Substitutions in a minibinder against a bacterial peptidase M23 domain-containing protein

The starting design is a 66-residue minibinder that lays two helices against its target, a bacterial peptidase M23 domain-containing protein. Nothing here is measured: the structures and outcomes are all computed predictions.

Target sequence: MGSNEQTSGFSQIQSPAQTRFTEYLIRENDRIQDGFDSWLFHPGMLFHSPNKWWGDRGKRNTPHEGLDLCLYRDQDGRIHCLDDNTRIPVLYDGVIVAIVNDFLGKSVIVEHQYDDSDSLGFCSIYGHINPPDNLQLGKSVKKGGILATIADSSRSKSGIQPHLHISLGVTGKFISYERFDWKTIGSWDLLTLLDPLLVLDRPYQVLEDFPAPLRQG

Starting design: MSARNYKPSPYAKILMRRLKYGIELFRKLVREGNYEKAEKALDFIERASKKISAQIDKDIEEQRRQ

Folding the sequences together gives this model.
């Protein structure tokens, strides 16, 4: 009786439309324009992955809160990486409701416009980015508008290459965006997270990331 | 200025919606006897009310410049 009604109402109210994010990314970044074919993901880049995709590829403290974007294949089959010059478009029209530090740069939360309903909020979160100094809370943004560049993670001790983290979610009823940090997002108390692959506007491939674990001994 | 001249900004609308949800949450928690979390919900309601007042002032000032 209980959870099925919540799930049904949630899906009906909060299903996001497919975005044109990759189209906007290609248009706004000259280095990409001549050949984007598909996104590539190591398993650790995917939503809910229990493991990192970098370093020793060990376990995450919590399942992955979003999708990490950096690798794509061009039409000639070559693999490319996004870098810290990559300009990041916003997924949907919305309002900037938070700008916070993260361990690689900054994170920005955009709450998206709803129709006339009193439904729960829907948001996107852009992690590991370098927004301009004049980005302000309360500013309205249009889909495809440039929010930031990817942060330069070359100074990070983790050795993670530049990448964009995207989370999508339905905001909780008791959420204070200015107190947001990635530690709290992993608890699911603030957001009901959605898989960003549901809205991604290009095909993708999941790479075979790791061989089967070796035997203990 | 009359109330019909004020048009809330998109951010003001978001803050007002958050206040509504905070009040609903507070009532639910009190009804359930969860007074520790109800107190936290009340703290949120107070902070949201202050932000809404500040944002309304900002909206009015910006609308006067148009």
């Amino acid at each position: 009786m209980g959870s099925n009604e919540q799930t049904s109402g949630f899906s009906q109210i909060q299903s996001p439309a497919q975005t044109r994010f990759t189209e906007y990314l290609i248009r706004e970044n000259d280095r990409i324009q001549d050949g984007f074919d598909s996104w590539l993901f190591h398993p650790g880049m995917l939503f809910h992955s229990p493991n990192k995709w970098w370093g020793d590829r060990g376990k995450r403290n919590t399942p992955h809160e979003g999708l990490d974007l950096c690798l794509y294949r061009d039409q000639d089959g070559r693999i490319h990486c996004l870098d810290d010059n990559t300009r990041i478009p916003v997924l949907y029209d919305g309002v900037i409701v938070a700008i916070v530090n993260d361990f690689l740069g900054k994170s920005v939360i955009v709450e998206h416009q709803y129709d006339d309903s009193d439904s729960l909020g829907f948001c996107s979160i852009y992690g590991h980015i370098n927004p301009p100094d004049n980005l302000q809370l309360g500013k309205s943004v249009k889909k495809g508008g440039i929010l930031a560049t990817i942060a330069d993670s070359s100074r990070s001790k983790s050795g993670i290459q530049p990448h964009l983290h995207i989370s999508l979610g339905v905001t909780g009823k008791f959420i204070s965006y200015e107190r947001f940090d990635w530690k709290t997002i992993g608890s699911w108390d603030l957001l009901t997270l959605l898989d960003p692959l549901l809205v991604l506007d290009r095909p993708y491939q999941v790479l075979e990331d790791f061989p089967a674990p070796l035997r203990q001994g | 200025m009359s109330a019909r001249n004020y048009k809330p900004s998109p951010y003001a609308k978001i803050l007002m919606r958050r206040l509504k949800y905070g009040i609903e949450l507070f009532r639910k928690l009190v009804r359930e006897g969860n007074y520790e979390k109800a107190e936290k919900a009340l703290d949120f309601i107070e902070r949201a009310s202050k932000k809404i007042s500040a944002q309304i002032d900002k909206d009015i000032e910006e609308q006067r410049r148009q």

On the binder's first helix, Tyr11 and Ile14 cover target Val95 and Val97, while Arg17 and Arg18 form salt bridges with target Glu111. Further along, binder Lys20 pairs with target Asp118, Tyr21 rests against target Lys173, and Leu25 against target Phe174. From the second helix, binder Phe44 also meets target Phe174, Lys51 pairs with target Glu178, and Arg47 lies near the like charge of target Arg179. Every substitution below is in the binder, and each variant is built on and compared with the running best, initially this design.

Variant 1. With Arg18→Tyr, Ala41→Ser and Phe44→Tyr, the binder's predicted hold on the target is essentially unchanged. Tyrosine cannot keep the salt bridge from Arg18 to target Glu111, and the other two substitutions add hydroxyls to the second helix, one on the ring that meets target Phe174. The variant's placement is uncertain, so its new contacts are unknown. The starting design stays.

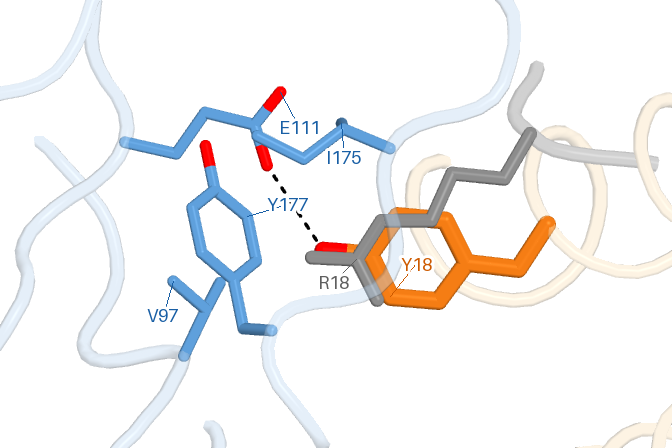
Arg18→Tyr with target Val97, Glu111, Ile175 and Tyr177; in close-ups the old side chain is gray, the new one orange and the target's residues blue. Dashes in these pictures mark polar contacts in a single prediction; the text goes by what most predictions agree on, which may be fewer bonds.

Variant 2. The combination Pro10→Ile, Lys20→Gln and Leu25→Gln is predicted to reduce affinity. Pro10 only grazes target Val95 and Ser140, but the glutamines remove the charge paired with target Asp118 and a nonpolar partner of target Phe174. Either might matter, though no reliable arrangement emerges to tell them apart. The variant is dropped.

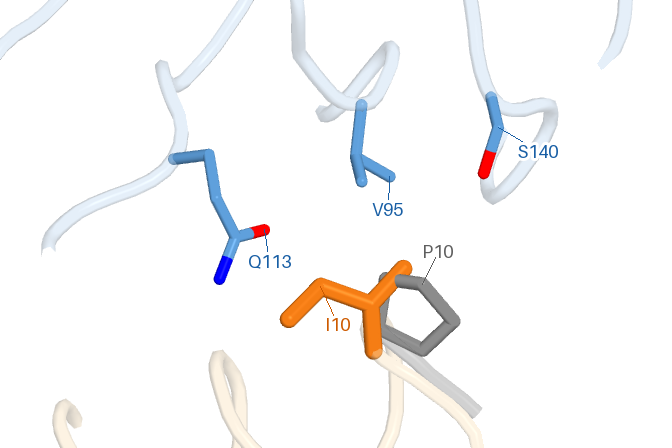
Pro10→Ile, laid onto the earlier design's pose, with target Val95, Gln113 and Ser140.

Variant 3. Introduced into the running best, Pro10→Gln, Lys20→Tyr and Leu25→Tyr produce a predicted loss in binding. The salt bridge to target Asp118 is again given up, and a larger ring replaces the leucine beside target Phe174. The model cannot place this variant firmly, so the cause stays open and the substitutions are discarded.

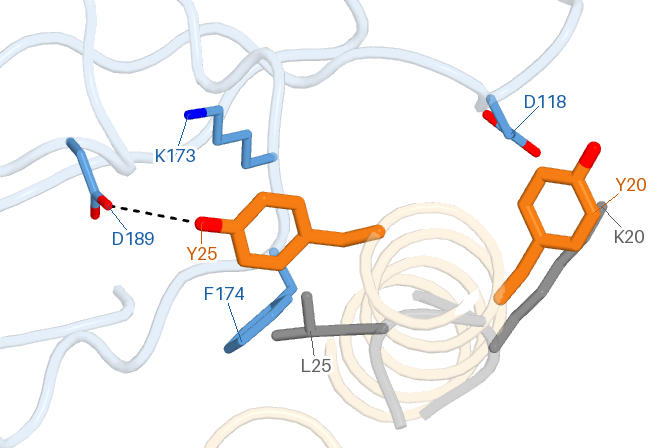
Leu25→Tyr and Lys20→Tyr with target Asp118, Lys173, Phe174 and Asp189.

Variant 4. With Tyr21→Ile, the modelled hold on the target loosens. The tyrosine lies against target Lys173, and a branched, wholly nonpolar side chain may suit these polar surroundings less well. That is an inference, since the new binding geometry is unresolved. Tyr21 stays.

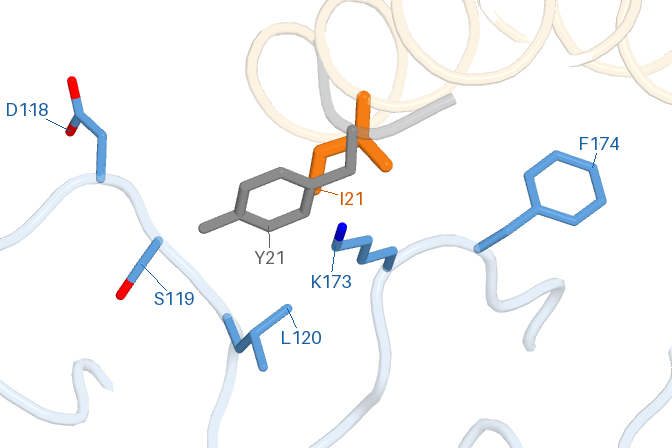
Tyr21→Ile with target Asp118, Ser119, Leu120, Lys173 and Phe174.

Variant 5. Arg47→Tyr is classified by the prediction as affinity-reducing. It removes a positive charge from beside target Arg179, which looks helpful on paper, but the variant finds no dependable position on the target. The contacts do not explain the loss, and Arg47 stays.

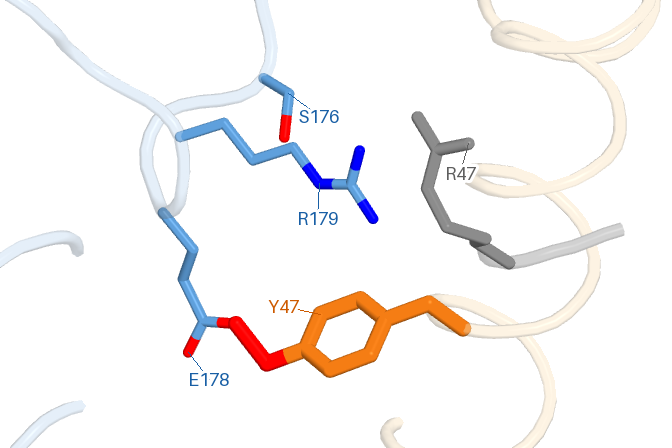
Arg47→Tyr with target Ser176, Glu178 and Arg179.

Variant 6. Added to the running best, Ala48→Glu produces no net change in predicted binding. Ala48 has no lasting contact with the target. Glutamate offers more reach and a hydrogen-bond acceptor, but the complex is too uncertain to show a partner for it. It is not adopted here.

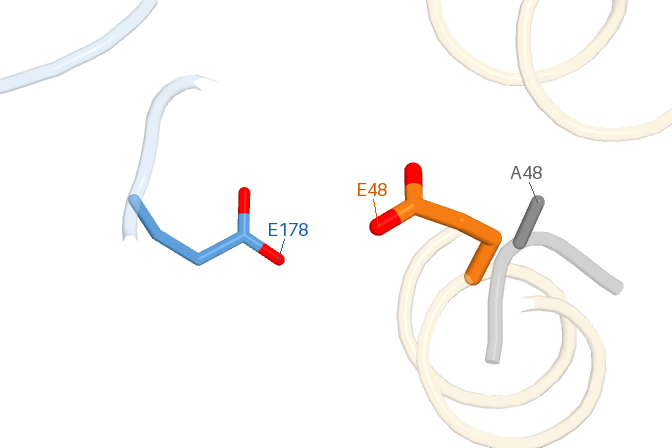
Ala48→Glu with target Glu178.

Variant 7. With Arg47→Lys, the computed hold stays about the same. Lysine keeps the positive charge, so any repulsion from target Arg179 presumably persists, although the placement is again doubtful. The starting design remains the running best.

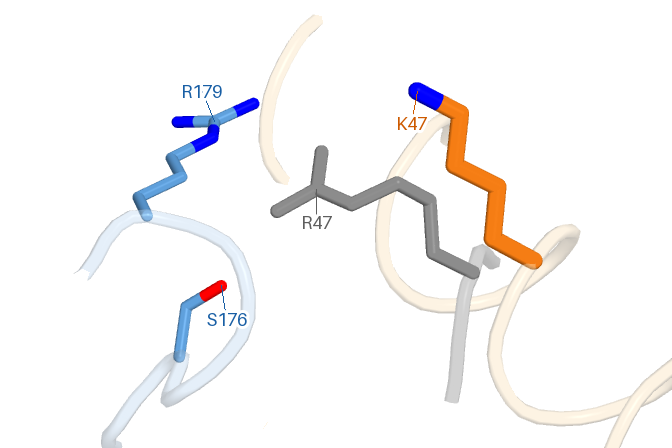
Arg47→Lys with target Ser176 and Arg179.

Variant 8. The set Leu25→Glu, Ala48→Glu and Lys51→Val is predicted to enhance affinity. Glu25 keeps the leucine's contact with target Phe174 and adds packing and a salt bridge with target Lys173, a charge pairing that glutamine and tyrosine could not offer. Glu48 hydrogen-bonds to target Ser176, while Val51 gives up the salt bridge to target Glu178 and only brushes it. Elsewhere, binder Ala41 meets target Phe174, Arg47 leans on target Arg179, and Arg18 bonds to the backbone of target Gly172; Arg17 leaves target Tyr114. Glu48 alone was neutral, so the gain seems to need at least one of its companions. All three are carried forward.

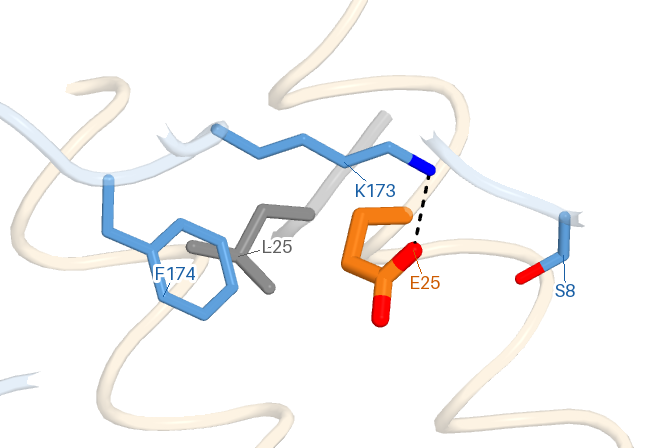
Leu25→Glu with target Ser8, Lys173 and Phe174.

Variant 9. Introduced into the new running best, Ile14→Lys and Lys28→Gln produce a large predicted loss in binding. Ile14 sits against target Val95 and Glu111, whereas Lys28 has no regular partner. Putting a charge on the valine patch is the likelier cause, but it is not isolated and the variant has no trustworthy pose. Neither substitution is kept.

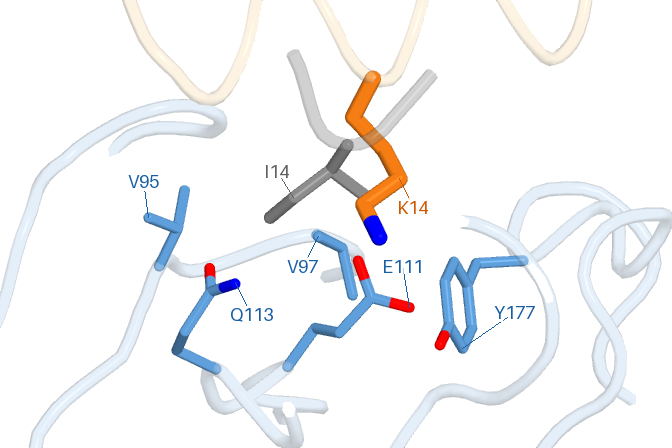
Ile14→Lys with target Val95, Val97, Glu111, Gln113 and Tyr177.

Variant 10. With Lys13→Ser and Tyr21→His, the predicted hold is little changed. Position 13 stays clear of the target. In the running best, Tyr21 hydrogen-bonds to the backbone of target Asp118, Ser119 and Leu120 and lies against these and target Lys173; histidine keeps only the bond to Asp118. The large ring therefore seems dispensable when a polar group replaces it. The running best stands.

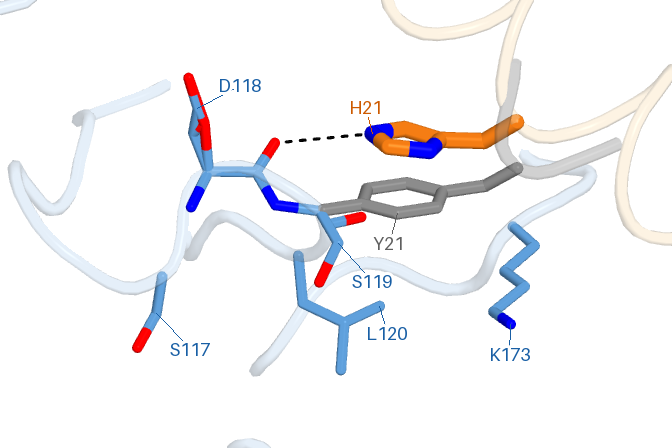
Tyr21→His with target Ser117, Asp118, Ser119, Leu120 and Lys173.

Variant 11. Arg47→Tyr, now on the background of variant 8, is classified as affinity-enhancing in the model. Tyrosine keeps the packing against target Arg179 without the like charge, rests on target Ser176 and hydrogen-bonds to target Glu178. Binder Ile14 also gains contact with target Val97 and Phe44 with target Ser176, while Tyr21 and Glu25 stop packing against target Lys173. The same substitution was unfavorable in variant 5, so its value depends on context, perhaps on the neighboring Glu48 and Val51. It is carried forward.

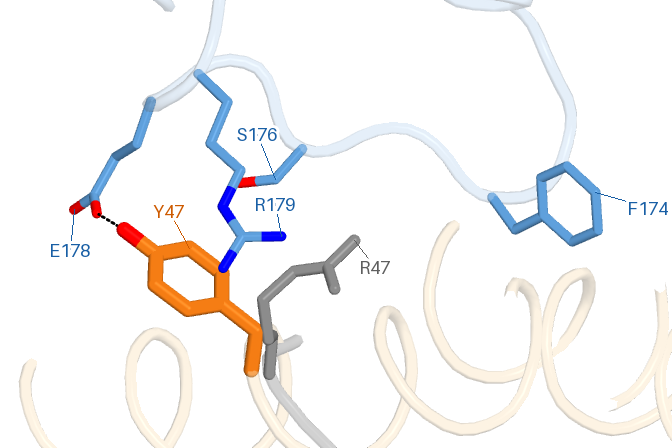
Arg47→Tyr with target Phe174, Ser176, Glu178 and Arg179.

Variant 12. Made together in the running best, Ile14→Val, Arg17→Met and Glu48→Leu produce a steep fall in predicted binding. They shorten the side chain covering target Val95 and Val97, remove a salt bridge to target Glu111 and remove the hydrogen bond to target Ser176. No clear binding mode results, and the loss cannot be apportioned. All three are discarded.

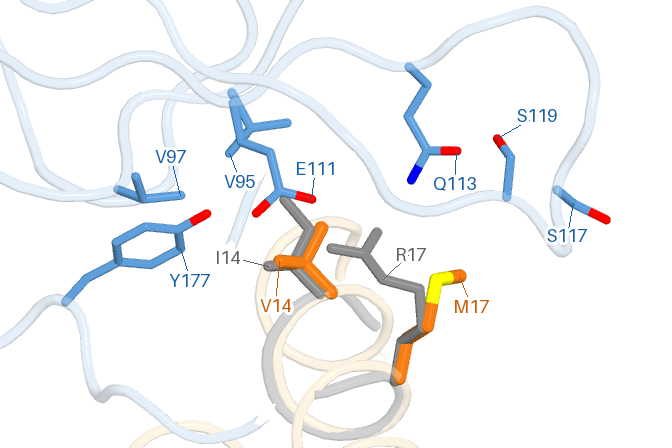
Ile14→Val and Arg17→Met, laid onto the earlier design's pose, with target Val95, Val97, Glu111 and Gln113.

Variant 13. With Ile14→Ala and Tyr47→Arg, the modelled hold loosens sharply. Alanine probably leaves the target's valines poorly covered, and arginine trades the tyrosine's bond to target Glu178 for a positive charge near target Arg179. Both could contribute, though the new pose is unreliable. Ile14 and Tyr47 stay.

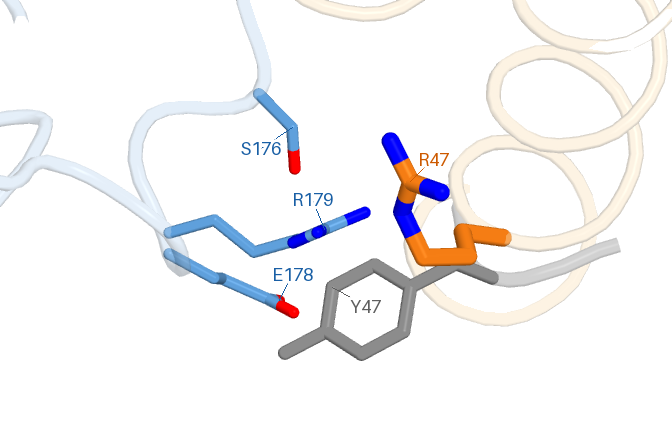
Tyr47→Arg with target Ser176, Glu178 and Arg179.

Variant 14. The pair Lys20→Arg and Ile45→Val is predicted to reduce affinity. Neither position holds a persistent target contact in the running best or in the variant. Binder Tyr21 regains target Lys173 while Ile14 slips off target Val97, so the effect may be indirect. The pair is dropped.

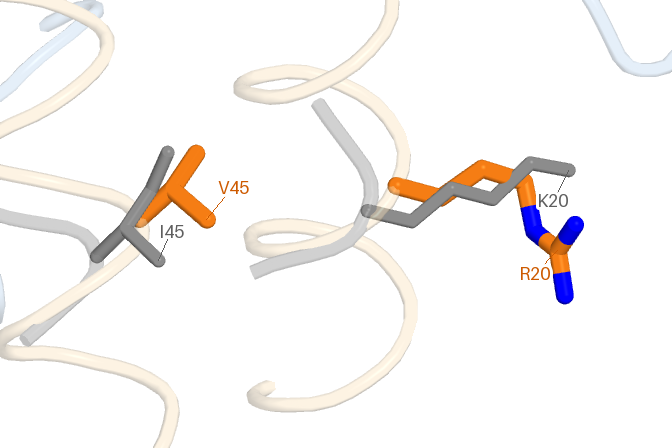
Lys20→Arg and Ile45→Val, with no target residue close enough to be drawn.

Variant 15. Introduced into the running best, Arg18→Asn, Tyr21→Asn and Asp59→Glu produce a predicted gain in binding. Arg18 had bonded to the backbone of target Ile175 and lain against target Tyr177; Asn18 only skims these and target Lys173. Asn21 exchanges packing on target Leu120 for a hydrogen bond to the backbone of target Ser119, and position 59 stays out of contact. Binder Glu25 settles back against target Lys173, while Tyr47 leaves target Ser176. Smaller polar side chains may let the helix sit more easily against these loops, but no single substitution can be credited. All three are kept.

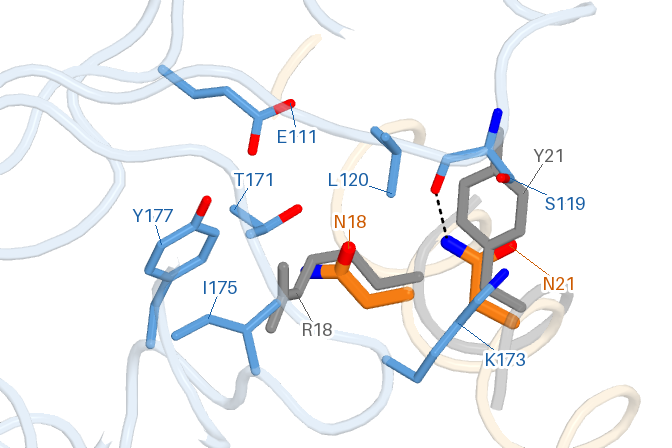
Arg18→Asn and Tyr21→Asn with target Glu111, Ser119, Leu120, Lys173, Ile175 and Tyr177.

Variant 16. With Ala3→Leu, Ala54→Lys and Ile56→Val, the computed hold is much the same. Position 3, in a loop, and the other two, on the second helix, make no sustained target contact before or after. Binder Tyr11 loses its contact with target Val95 at no evident net cost. The running best stands.

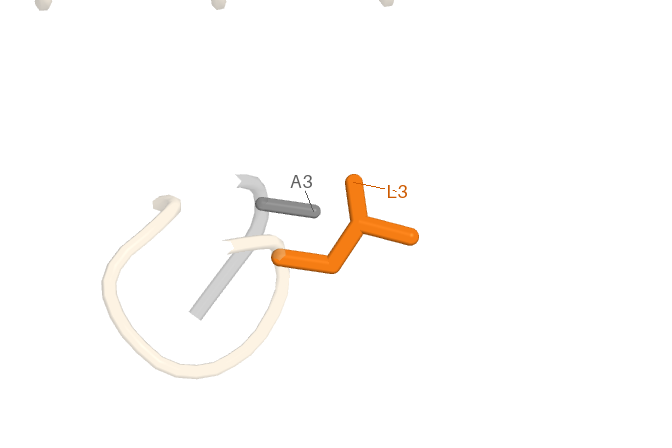
Ala3→Leu, with no target residue close enough to be drawn.

Variant 17. The set Asn18→Arg, Tyr47→Arg and Glu48→Ala is classified by the prediction as strongly affinity-reducing. Arg18 gains a salt bridge to target Glu111, a hydrogen bond to target Thr171 and packing on target Ile175. However, Arg47 loses the bond to target Glu178 and restores the like charge beside target Arg179, and Ala48 loses touch with target Ser176. The second helix's losses plausibly outweigh the new contacts, though Arg18 may itself be no help. The variant is discarded.

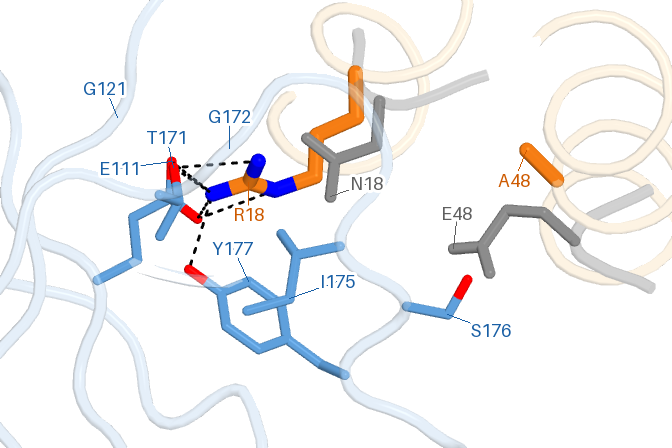
Asn18→Arg and Glu48→Ala with target Glu111, Thr171, Ile175, Ser176 and Tyr177.

Variant 18. Added to the running best, Ile52→Val and Ala54→Lys produce a gain in predicted binding. Neither second-helix position keeps a steady hold on the target before or after, so the contacts do not explain the result. Lys54 also appeared in the neutral variant 16, but with different companions. Both substitutions are kept.

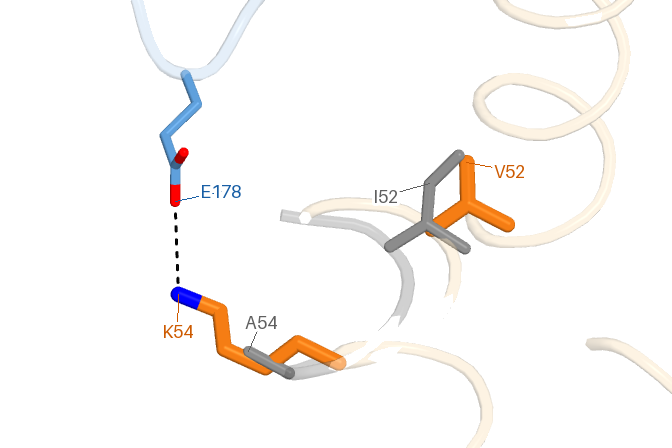
Ala54→Lys and Ile52→Val with target Glu178.

Variant 18 is the best design overall, with a confidently modelled interface and predicted binding far better than the start. It carries Arg18→Asn, Tyr21→Asn, Leu25→Glu, Arg47→Tyr, Ala48→Glu, Lys51→Val, Ile52→Val, Ala54→Lys and Asp59→Glu.

Final design: MSARNYKPSPYAKILMRNLKNGIEEFRKLVREGNYEKAEKALDFIEYESKVVSKQIDKEIEEQRRQ

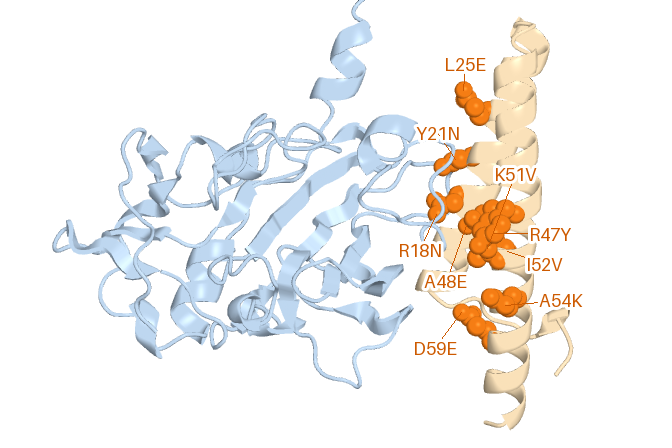
The whole final complex, with the target pale blue, the binder pale orange and the side chains that differ from the start as orange spheres.

The predictions favor a binder that serves two parts of this target. On the strands, binder Tyr11 and Ile14 give nonpolar cover to target Val95 and Val97, with Arg17 alongside to pair with target Glu111. Along the loop from target Lys173 to Arg179, binder Glu25 lies against target Lys173 and Phe174, and the nonpolar Ala41 and Phe44 also meet Phe174. Binder Glu48 supplies an acceptor for target Ser176, Val51 rests on target Glu178, and Tyr47 offers an uncharged ring to target Arg179 and a hydrogen bond to target Glu178. Small polar side chains suffice at binder positions 18 and 21.

The predictions disfavor isoleucine at binder position 21, at least in the starting design, and a return to arginine at 47 once the surrounding substitutions are in place. Every variant that shrinks or charges binder Ile14 fares far worse, although each also carries other changes. The favored side chains are best taken as a set, since Glu48 and Tyr47 bring no predicted gain when added singly to the starting design.